Engineer: The target is DNA polymerase III subunit chi from Chitinibacteraceae.

Target sequence: MSQPMASFYFNVANREQALCQLVDKAVKRRLAIGVITESETASRVIDRLLWEIPPTGFVPHCLAEGGCAALTPALIDHRMEKLGNRDVLFNWTPRMVPISQNLARVIEIIAHDDEPGRQAARQRVAQYKQAGYEVEYTDMAKLAQGGA

Starting minibinder: MSEEERRREAERERLLARFKRELRALKEAGKPPEEFFAGVREFLKEAHRRGLISKSLPEGMKEAYEYVMA

Backbone model:
């Protein structure tokens, strides 16, 4: 069993658009996805974004406490316990995601024009390494042909 | 609102009703979740081709998805 991975997608022009793109790719790979947020309000914002961005796109998702959760590959909640076992967790909080025996990968998305966010992300990289995560980096400006 | 805009909204509503029926039929037939999701993607392709994309479409899709998939 390999160590969990923290994948940092950097040089991102639009963080919300990157989230929708990467969740879509994970759904197409038949992964169980979670988006961990700071609050119920933040979760509702992400829920709305995934229905609206892009207007012609579809990412099957719902709030973890919603009635459609059982059949929906992407779940959103601010509480780790409501997300259950996830293959991939998108971190929409300012904190490191703690190691869990059922979590293989955490995704971090870092906007290129947000210097405080980049600095905070560097601190999270150190925290992930100290906690036992392997860390990998993907330059989103160079990710033209797919991959995730 | 204009007569043309009313016609487009009515067309969007008819498209959503058809979509909801098709999605329910796939679920009741025991089709895998990927077939549900492929159906939604085909619906979006059709709506785009017909010039029916508007802000009301995501709202209708959310309602249909939550109703069928609950």
């Amino acid at each position: 069993m390999s160590q969990p991975m923290a994948s940092f997608y950097f040089n991102v022009a639009n963080r919300e658009q990157a989230l929708c793109q990467l969740v879509d790719k994970a759904v197409k790979r038949r992964l169980a996805i979670g988006v961990i947020t700071e609050s119920e309000t933040a979760s509702r914002v992400i829920d709305r974004l995934l229905w609206e961005i892009p207007p012609t796109g579809f990412v099957p998702h719902c709030l973890a406490e919603g009635g459609c959760a059982a059949l929906t590959p992407a779940l959103i909640d601010h509480r780790m316990e409501k997300l259950g076992n996830r293959d991939v967790l998108f971190n929409w909080t300012p904190r490191m995601v703690p190691i869990s025996q059922n979590l293989a990968r955490v995704i971090e998305i870092i906007a290129h024009d947000d210097e405080p966010g980049r600095q905070a992300a560097r601190q999270r990289v150190a925290q992930y390494k100290q906690a036992g995560y392997e860390v990998e980096y993907t330059d989103m400006a160079k990710l033209a042909q797919g991959g995730a | 609102m204009s007569e043309e805009e009313r016609r487009r909204e009515a067309e969007r509503e008819r498209l959503l009703a058809r979509f909801k029926r098709e999605l329910r039929a796939l679920k009741e037939a025991g089709k895998p979740p990927e077939e549900f999701f492929a159906g939604v993607r085909e619906f979006l392709k059709e709506a785009h081709r017909r010039g029916l994309i508007s802000k009301s479409l995501p709202e209708g899709m959310k309602e249909a998805y939550e109703y069928v998939m609950a």

Analyst: All structures and effects on binding here are computed predictions, plausible but not measured.

Engineer: In the binder's second helix, Phe37 rests against target Phe58, Pro60 and Pro73. Does Phe37Leu lose or gain affinity relative to the starting design?

Analyst: It loses a great deal of predicted affinity and is not kept. No reliable bound arrangement emerges. Leucine is also hydrophobic, but probably cannot cover these loop residues as a broad aromatic ring does.

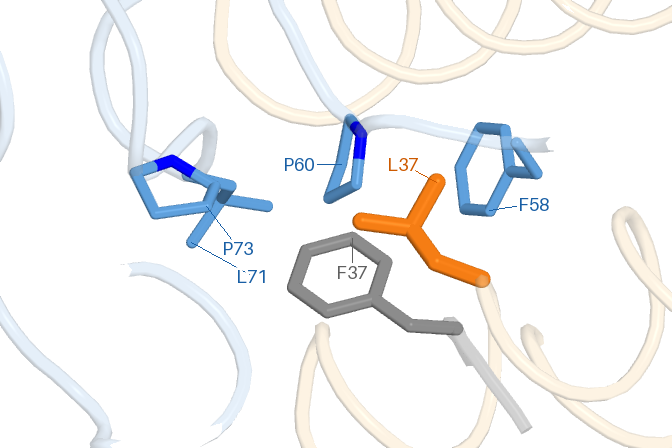
Phe37Leu is laid onto the earlier pose near target Phe58, Pro60 and Pro73, with the old side chain gray, the new one orange and target residues blue. Each close-up shows one of several predicted models, with close polar atoms joined by dashes; the text counts only contacts that most of the models share.

Engineer: Tyr65, in the binder's third helix, touches target Trp51, Phe58, Pro60 and Cys68 and hydrogen-bonds to Thr72. Is Tyr65Ile with Phe37Leu worse at binding than the start?

Analyst: Yes, far worse in the prediction, with no dependable placement. Both aromatic rings give way to smaller side chains, though Phe37Leu was already damaging alone.

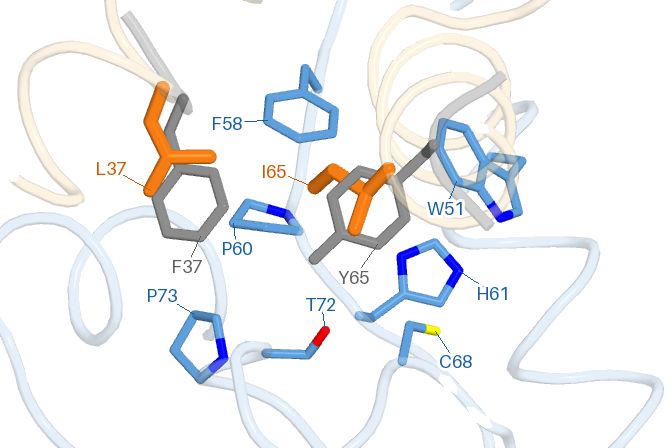
Tyr65Ile and Phe37Leu are overlaid on the earlier pose beside target Trp51, Phe58 and Pro60.

Engineer: Binder Arg41, in the second helix, grazes target Phe58, and the binder's terminal Ala70 grazes target Gly67 and Cys68. Would Arg41Trp with Ala70Tyr hold on more firmly?

Analyst: No, it is expected to hold far less firmly, and its position is uncertain. The bulky rings may crowd the interface, but neither can be blamed separately.

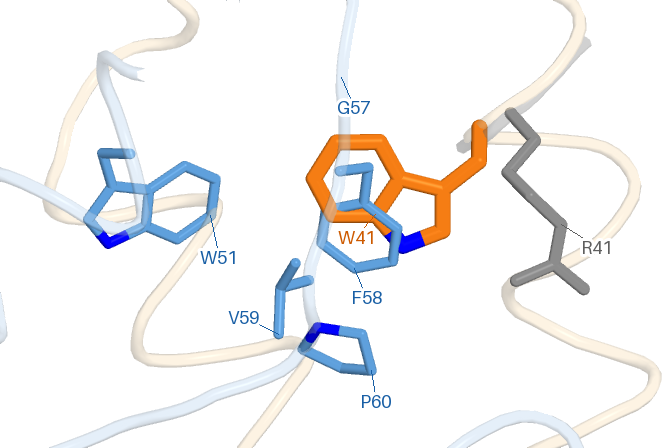
Arg41Trp is placed on the earlier pose near target Trp51, Gly57 and Phe58.

Engineer: Leu44, in the binder's second helix, lies against target Thr56, Gly57 and Phe58. Describe how Leu44Val binds when paired with Phe37Pro, which removes the ring beside target Pro60.

Analyst: Modelled binding is much weaker than at the start, with no trustworthy complex. Proline may distort the helix, and the shorter valine may not reach the target loop.

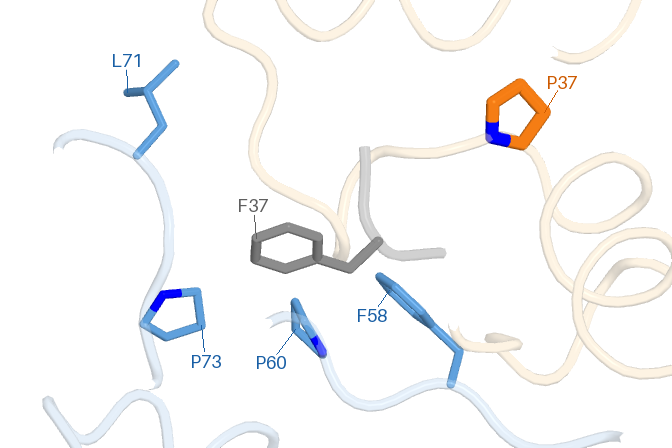
Phe37Pro is superimposed on the earlier pose by target Phe58, Pro60 and Pro73.

Engineer: Phe37Met and Tyr65Trp replace both binder rings touching target Phe58 and Pro60. Does affinity rise or fall?

Analyst: Predicted affinity falls sharply, and the binder has no convincing placement. Methionine lacks a flat face and tryptophan may be too bulky at position 65, so either could be responsible.

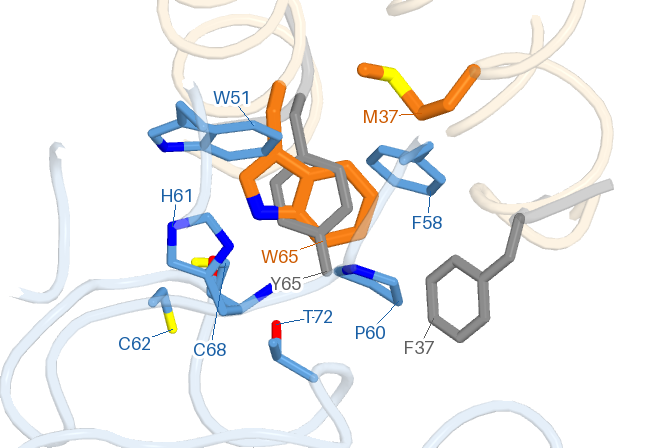
Tyr65Trp and Phe37Met appear with target Trp51, Phe58 and Pro60.

Engineer: Binder Ile53 sits in a loop against target Thr56. Is binding worse with Ile53Met plus Arg41Ala, which trims the side chain grazing target Phe58?

Analyst: No, it is predicted to be comparable, so the start remains the best design so far. The binder shifts: its Ala41 meets target Phe58, its Met53 has no steady contact, and its Lys45 hydrogen-bonds to the backbone of target Pro54. Gains and losses may cancel.

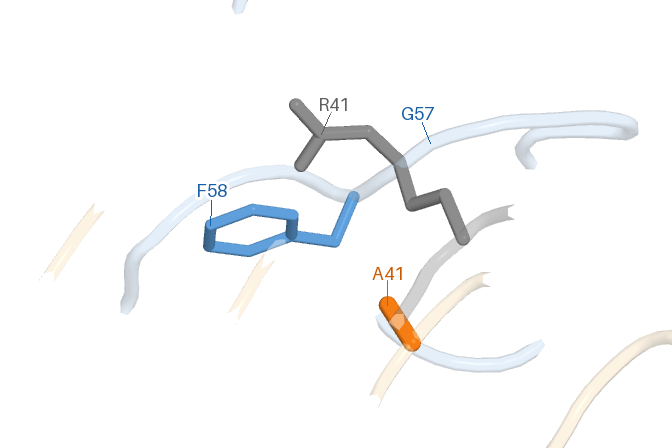
Arg41Ala is shown by target Gly57 and Phe58, with the old binder laid onto the new pose.

Engineer: Glu34, in the binder's second helix, has no lasting target contact. Would the grip be firmer with Glu34Asp plus Tyr65Gln, which removes the ring against target Trp51 and Phe58?

Analyst: No, the computed grip is far weaker, with no clear docking position. Polar glutamine probably suits that aromatic patch poorly, though aspartate could also weaken the helix.

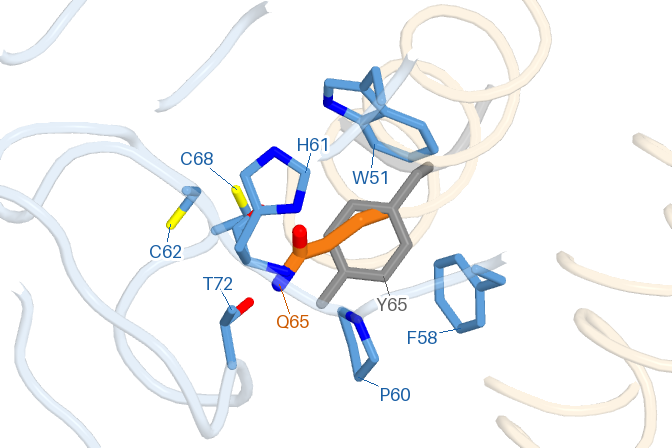
Tyr65Gln is overlaid on the earlier pose near target Trp51, Phe58 and Thr72.

Engineer: Glu66, in the binder's third helix, just brushes target Cys68, as binder Arg41 does target Phe58. How does Arg41Leu with Glu66Val bind?

Analyst: Much more weakly than the start, by prediction, and without a reliable pose. Such faint original contacts do not explain so large a loss.

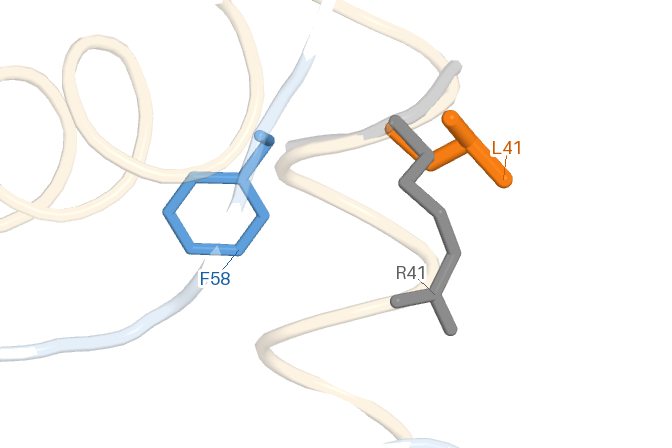
Arg41Leu is placed on the earlier pose beside target Phe58.

Engineer: Binder Val40, in the second helix, shares target Phe58 with binder Tyr65. Does Val40Thr with Tyr65Leu lose or gain affinity?

Analyst: A large loss is predicted, and the new contacts are uncertain. Adding a hydroxyl while removing a ring plausibly spoils the hydrophobic cover over target Phe58.

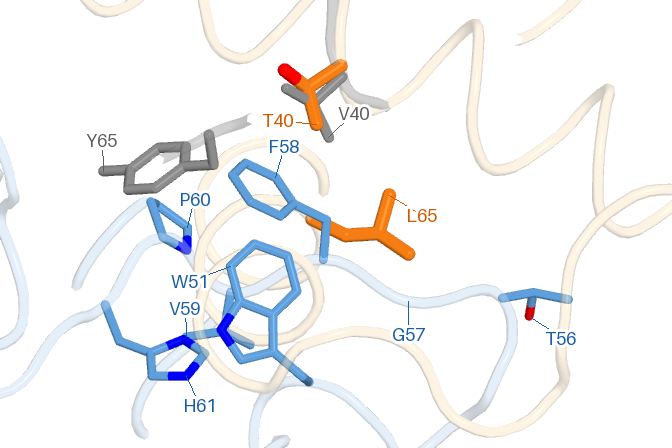
Tyr65Leu and Val40Thr are laid onto the earlier pose near target Trp51, Phe58 and Pro60.

Engineer: Tyr65Ile removes the binder ring on target Trp51, and Ala70Asp changes the tip brushing target Gly67 and Cys68. Is this variant worse?

Analyst: Yes, it is modelled as far worse, with no credible placement, so the starting design still stands. Losing the tyrosine is a likely cause, though the added charge may contribute.

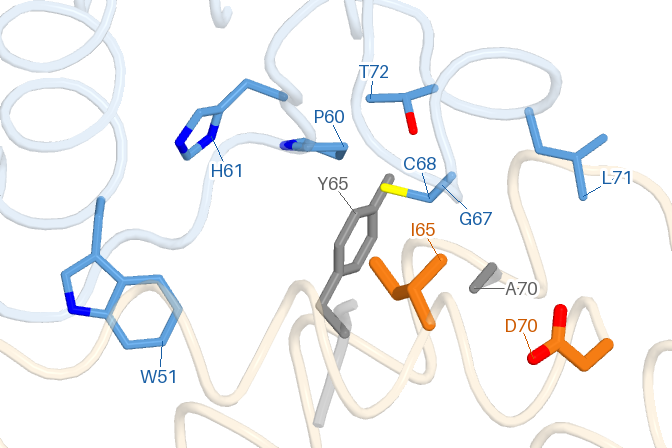
Tyr65Ile and Ala70Asp appear with target Trp51, Gly67 and Cys68.

Engineer: Glu13, in the binder's first helix, has no steady target contact, while binder Leu44 touches target Thr56, Gly57 and Phe58. Would Glu13Ala with Leu44Lys hold more firmly?

Analyst: Yes, far more firmly in the prediction, and both mutations enter the best design so far. Binder Lys44 hydrogen-bonds to the backbone of target Trp51, Pro54 and Gly57 and lies along Pro55, Thr56 and Gly57. Binder Arg41 now rests on target Gly57 and Phe58, bonding to the latter's backbone, while binder Tyr65 loses target Pro60 and Thr72.

Lysine probably drives the gain, since its carbon chain can still pack while its amine reaches backbone carbonyls that leucine cannot bond to. The helix-favoring Ala13 may help too.

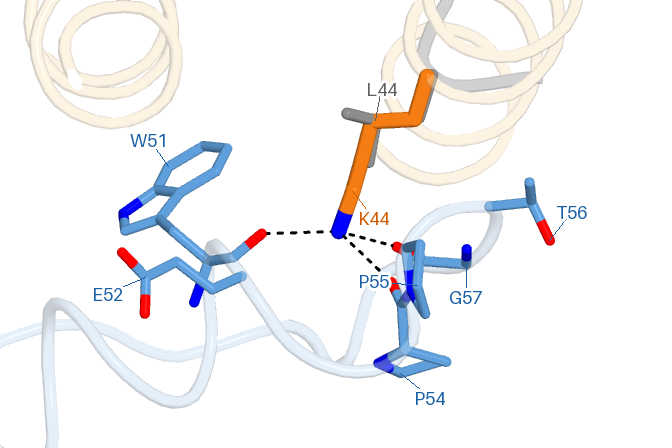
Leu44Lys is shown with target Trp51, Pro54 and Gly57, with the old binder laid onto the new pose.

Engineer: In that design, second-helix Lys45 touches target Thr56, and third-helix Lys62 lies on target Trp51 and forms a salt bridge with target Asp47. Describe how Lys45Leu with Lys62Leu binds.

Analyst: It is expected to bind much more weakly and is dropped. The leucines keep the packing partners, but the salt bridge disappears and binder Tyr65 leaves target Phe58. The lost charge pair is the likeliest cause.

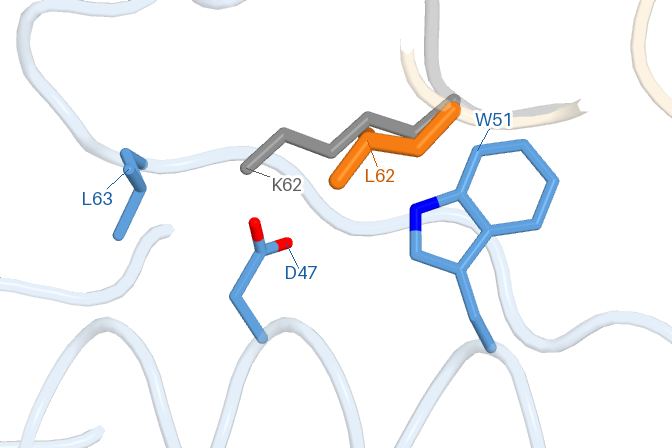
Lys62Leu is drawn beside target Asp47 and Trp51.

Engineer: Pro33, in the binder's second helix, touches target Leu71. Is affinity lost or gained with Pro33Met plus Lys44Ile, which replaces the lysine bonded to the target backbone?

Analyst: Much of the predicted affinity is lost, so neither is kept. Binder Met33 only skims target Leu71. Binder Ile44 touches target Thr56 and Phe58, but its side chain cannot hydrogen-bond, which probably matters most. Binder Arg41 also ends up near the like-charged target Lys28.

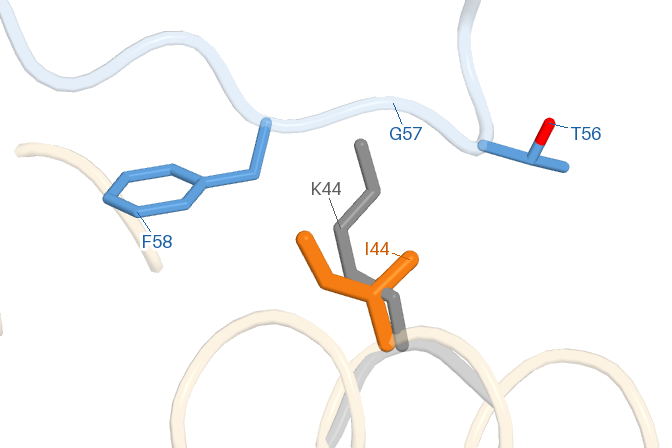
Lys44Ile is shown near target Thr56, Gly57 and Phe58, with the old binder overlaid on the new pose.

Engineer: Binder Phe37 now touches target Phe58 and Pro60. Is Phe37Trp worse than the best design so far?

Analyst: No, it is predicted to bind better and is carried forward. Trp37 keeps both contacts and also reaches target Pro73. This mutation stands alone, so it earns the credit, probably because the larger ring spans more of the nonpolar patch.

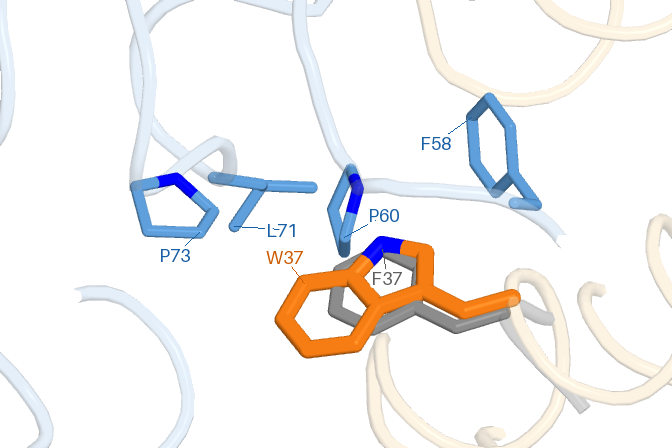
Phe37Trp appears with target Phe58, Pro60 and Pro73.

Engineer: Lys55, in the binder's third helix, hydrogen-bonds through its backbone to target Arg48. Would Lys55Asp hold more firmly?

Analyst: No, about as firmly in the prediction, and Lys55 stays. Aspartate keeps the same bond, which needs no particular side chain, and forms no salt bridge with the arginine.

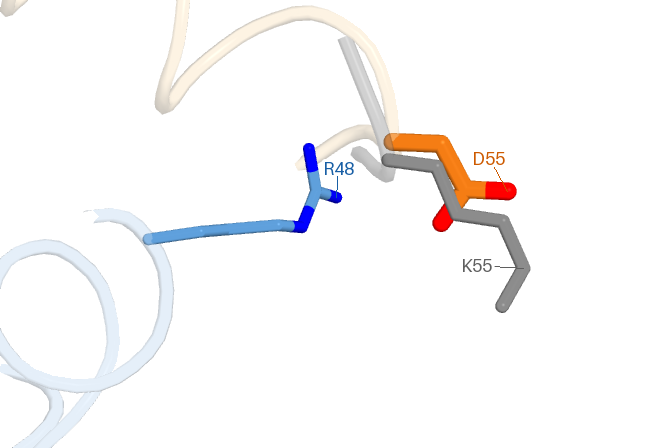
Lys55Asp is drawn beside target Arg48.

Engineer: Binder Gly39, in the second helix, has no stable target contact, and binder Pro58, in the third, touches target Arg48 and Glu52. How does Gly39Leu with Pro58Leu bind?

Analyst: More tightly, as modelled, making it the best design so far. Binder Leu39 has no steady contact, Leu58 keeps only target Glu52, and binder Lys55 loses its bond to target Arg48, so contacts do not explain the gain. Replacing glycine and proline may stabilize the helices, but the two effects cannot be separated.

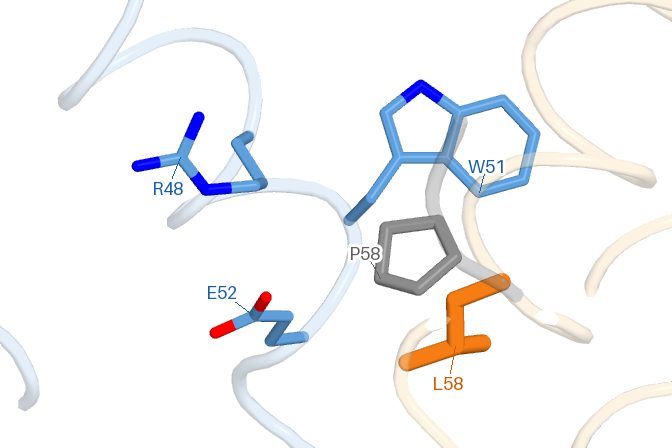
Pro58Leu is shown with target Arg48, Trp51 and Glu52.

Engineer: Binder Trp37 covers target Phe58, Pro60 and Pro73. Does Trp37Met lose or gain affinity?

Analyst: It loses heavily in computed affinity, so tryptophan stays. Methionine misses target Pro73, and binder His48 loses target Pro55, although binder Leu58 gains a backbone hydrogen bond to target Trp51. A slim, flexible chain seems a poor substitute for the broad ring.

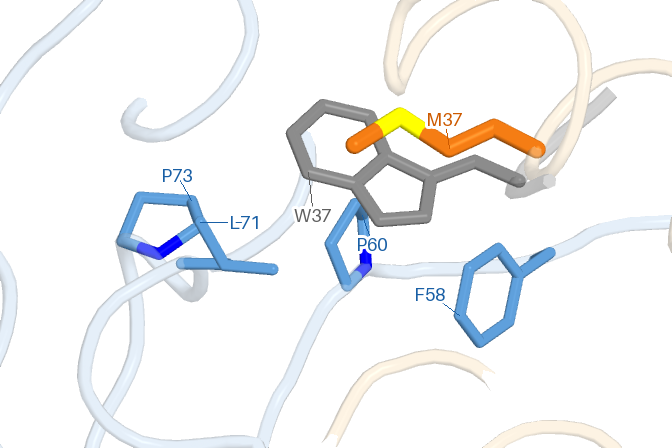
Trp37Met appears near target Phe58, Pro60 and Pro73.

Engineer: Binder Lys45 touches target Thr56, and binder Leu58 touches target Glu52. Is Lys45Arg with Leu58Met worse?

Analyst: Yes, predicted binding is worse, and neither is adopted. Binder Arg45 still meets target Thr56, while binder Met58 trades target Glu52 for packing and a backbone hydrogen bond with target Trp51. These contacts offer no clear reason for the decline.

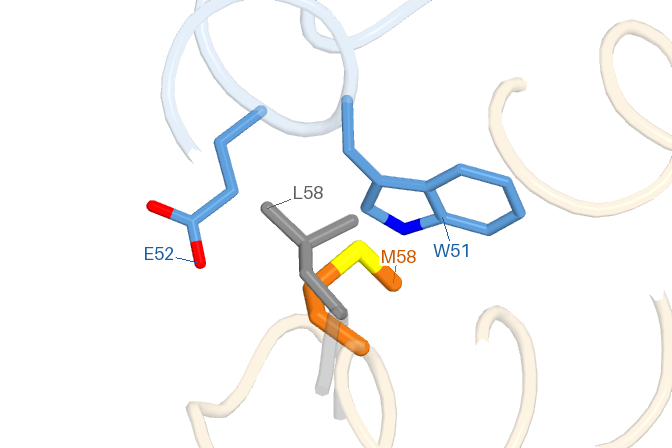
Leu58Met is drawn with target Trp51 and Glu52.

Engineer: Binder Lys44 bonds to the backbone of target Trp51, Pro54 and Gly57, and binder Tyr65 rests on target Trp51 and Phe58. Would Lys44Ser with Tyr65Ile hold more firmly?

Analyst: No, the expected hold is far weaker, and both are discarded. Binder Ser44 merely grazes target Pro55, and binder Ile65 keeps only target Trp51. Binder Trp37 also slips from target Pro73 to Thr72. Serine is probably too short to bridge the loop, and isoleucine too small to cover both rings.

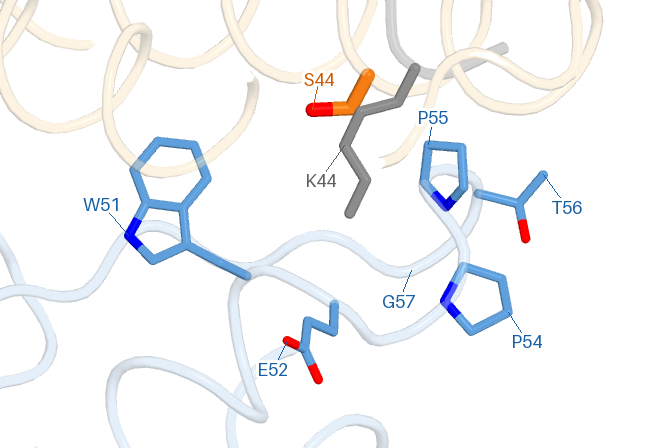
Lys44Ser is shown near target Trp51, Pro54, Pro55 and Gly57.

Engineer: Which design is best overall?

Analyst: The one carrying Glu13Ala, Phe37Trp, Gly39Leu, Leu44Lys and Pro58Leu. It is predicted to bind far better than the start, with a confidently modelled interface.

Final sequence: MSEEERRREAERARLLARFKRELRALKEAGKPPEEFWALVREFKKEAHRRGLISKSLLEGMKEAYEYVMA

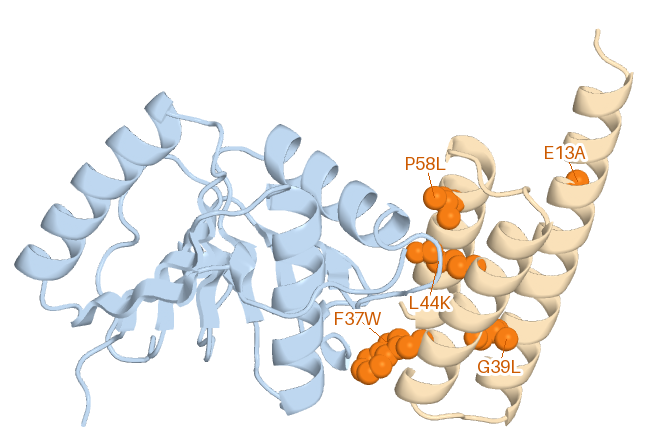
The whole final complex shows the target in pale blue and the binder in pale orange, with side chains that differ from the start as orange spheres.

Engineer: What does this target want from a binder?

Analyst: The predictions favor nonpolar cover for its rings and hydrogen bonds to its loop backbone. That means a large aromatic at binder position 37, preferably tryptophan, over target Phe58, Pro60 and Pro73, with binder Val40 and Tyr65 against target Trp51 and Phe58. Binder position 44 appears to need a long hydrogen-bond donor, lysine, reaching the backbone of target Trp51, Pro54 and Gly57, supported by binder Arg41. Binder Lys62 supplies a positive charge for target Asp47, and leucines at binder positions 39 and 58 may steady the helices.

The predictions most clearly disfavor leucine or methionine at binder position 37. They also argue against replacing binder Tyr65, shortening Lys44, or making Lys44 or Lys62 purely hydrophobic, though those lessons come from paired mutations and are less certain.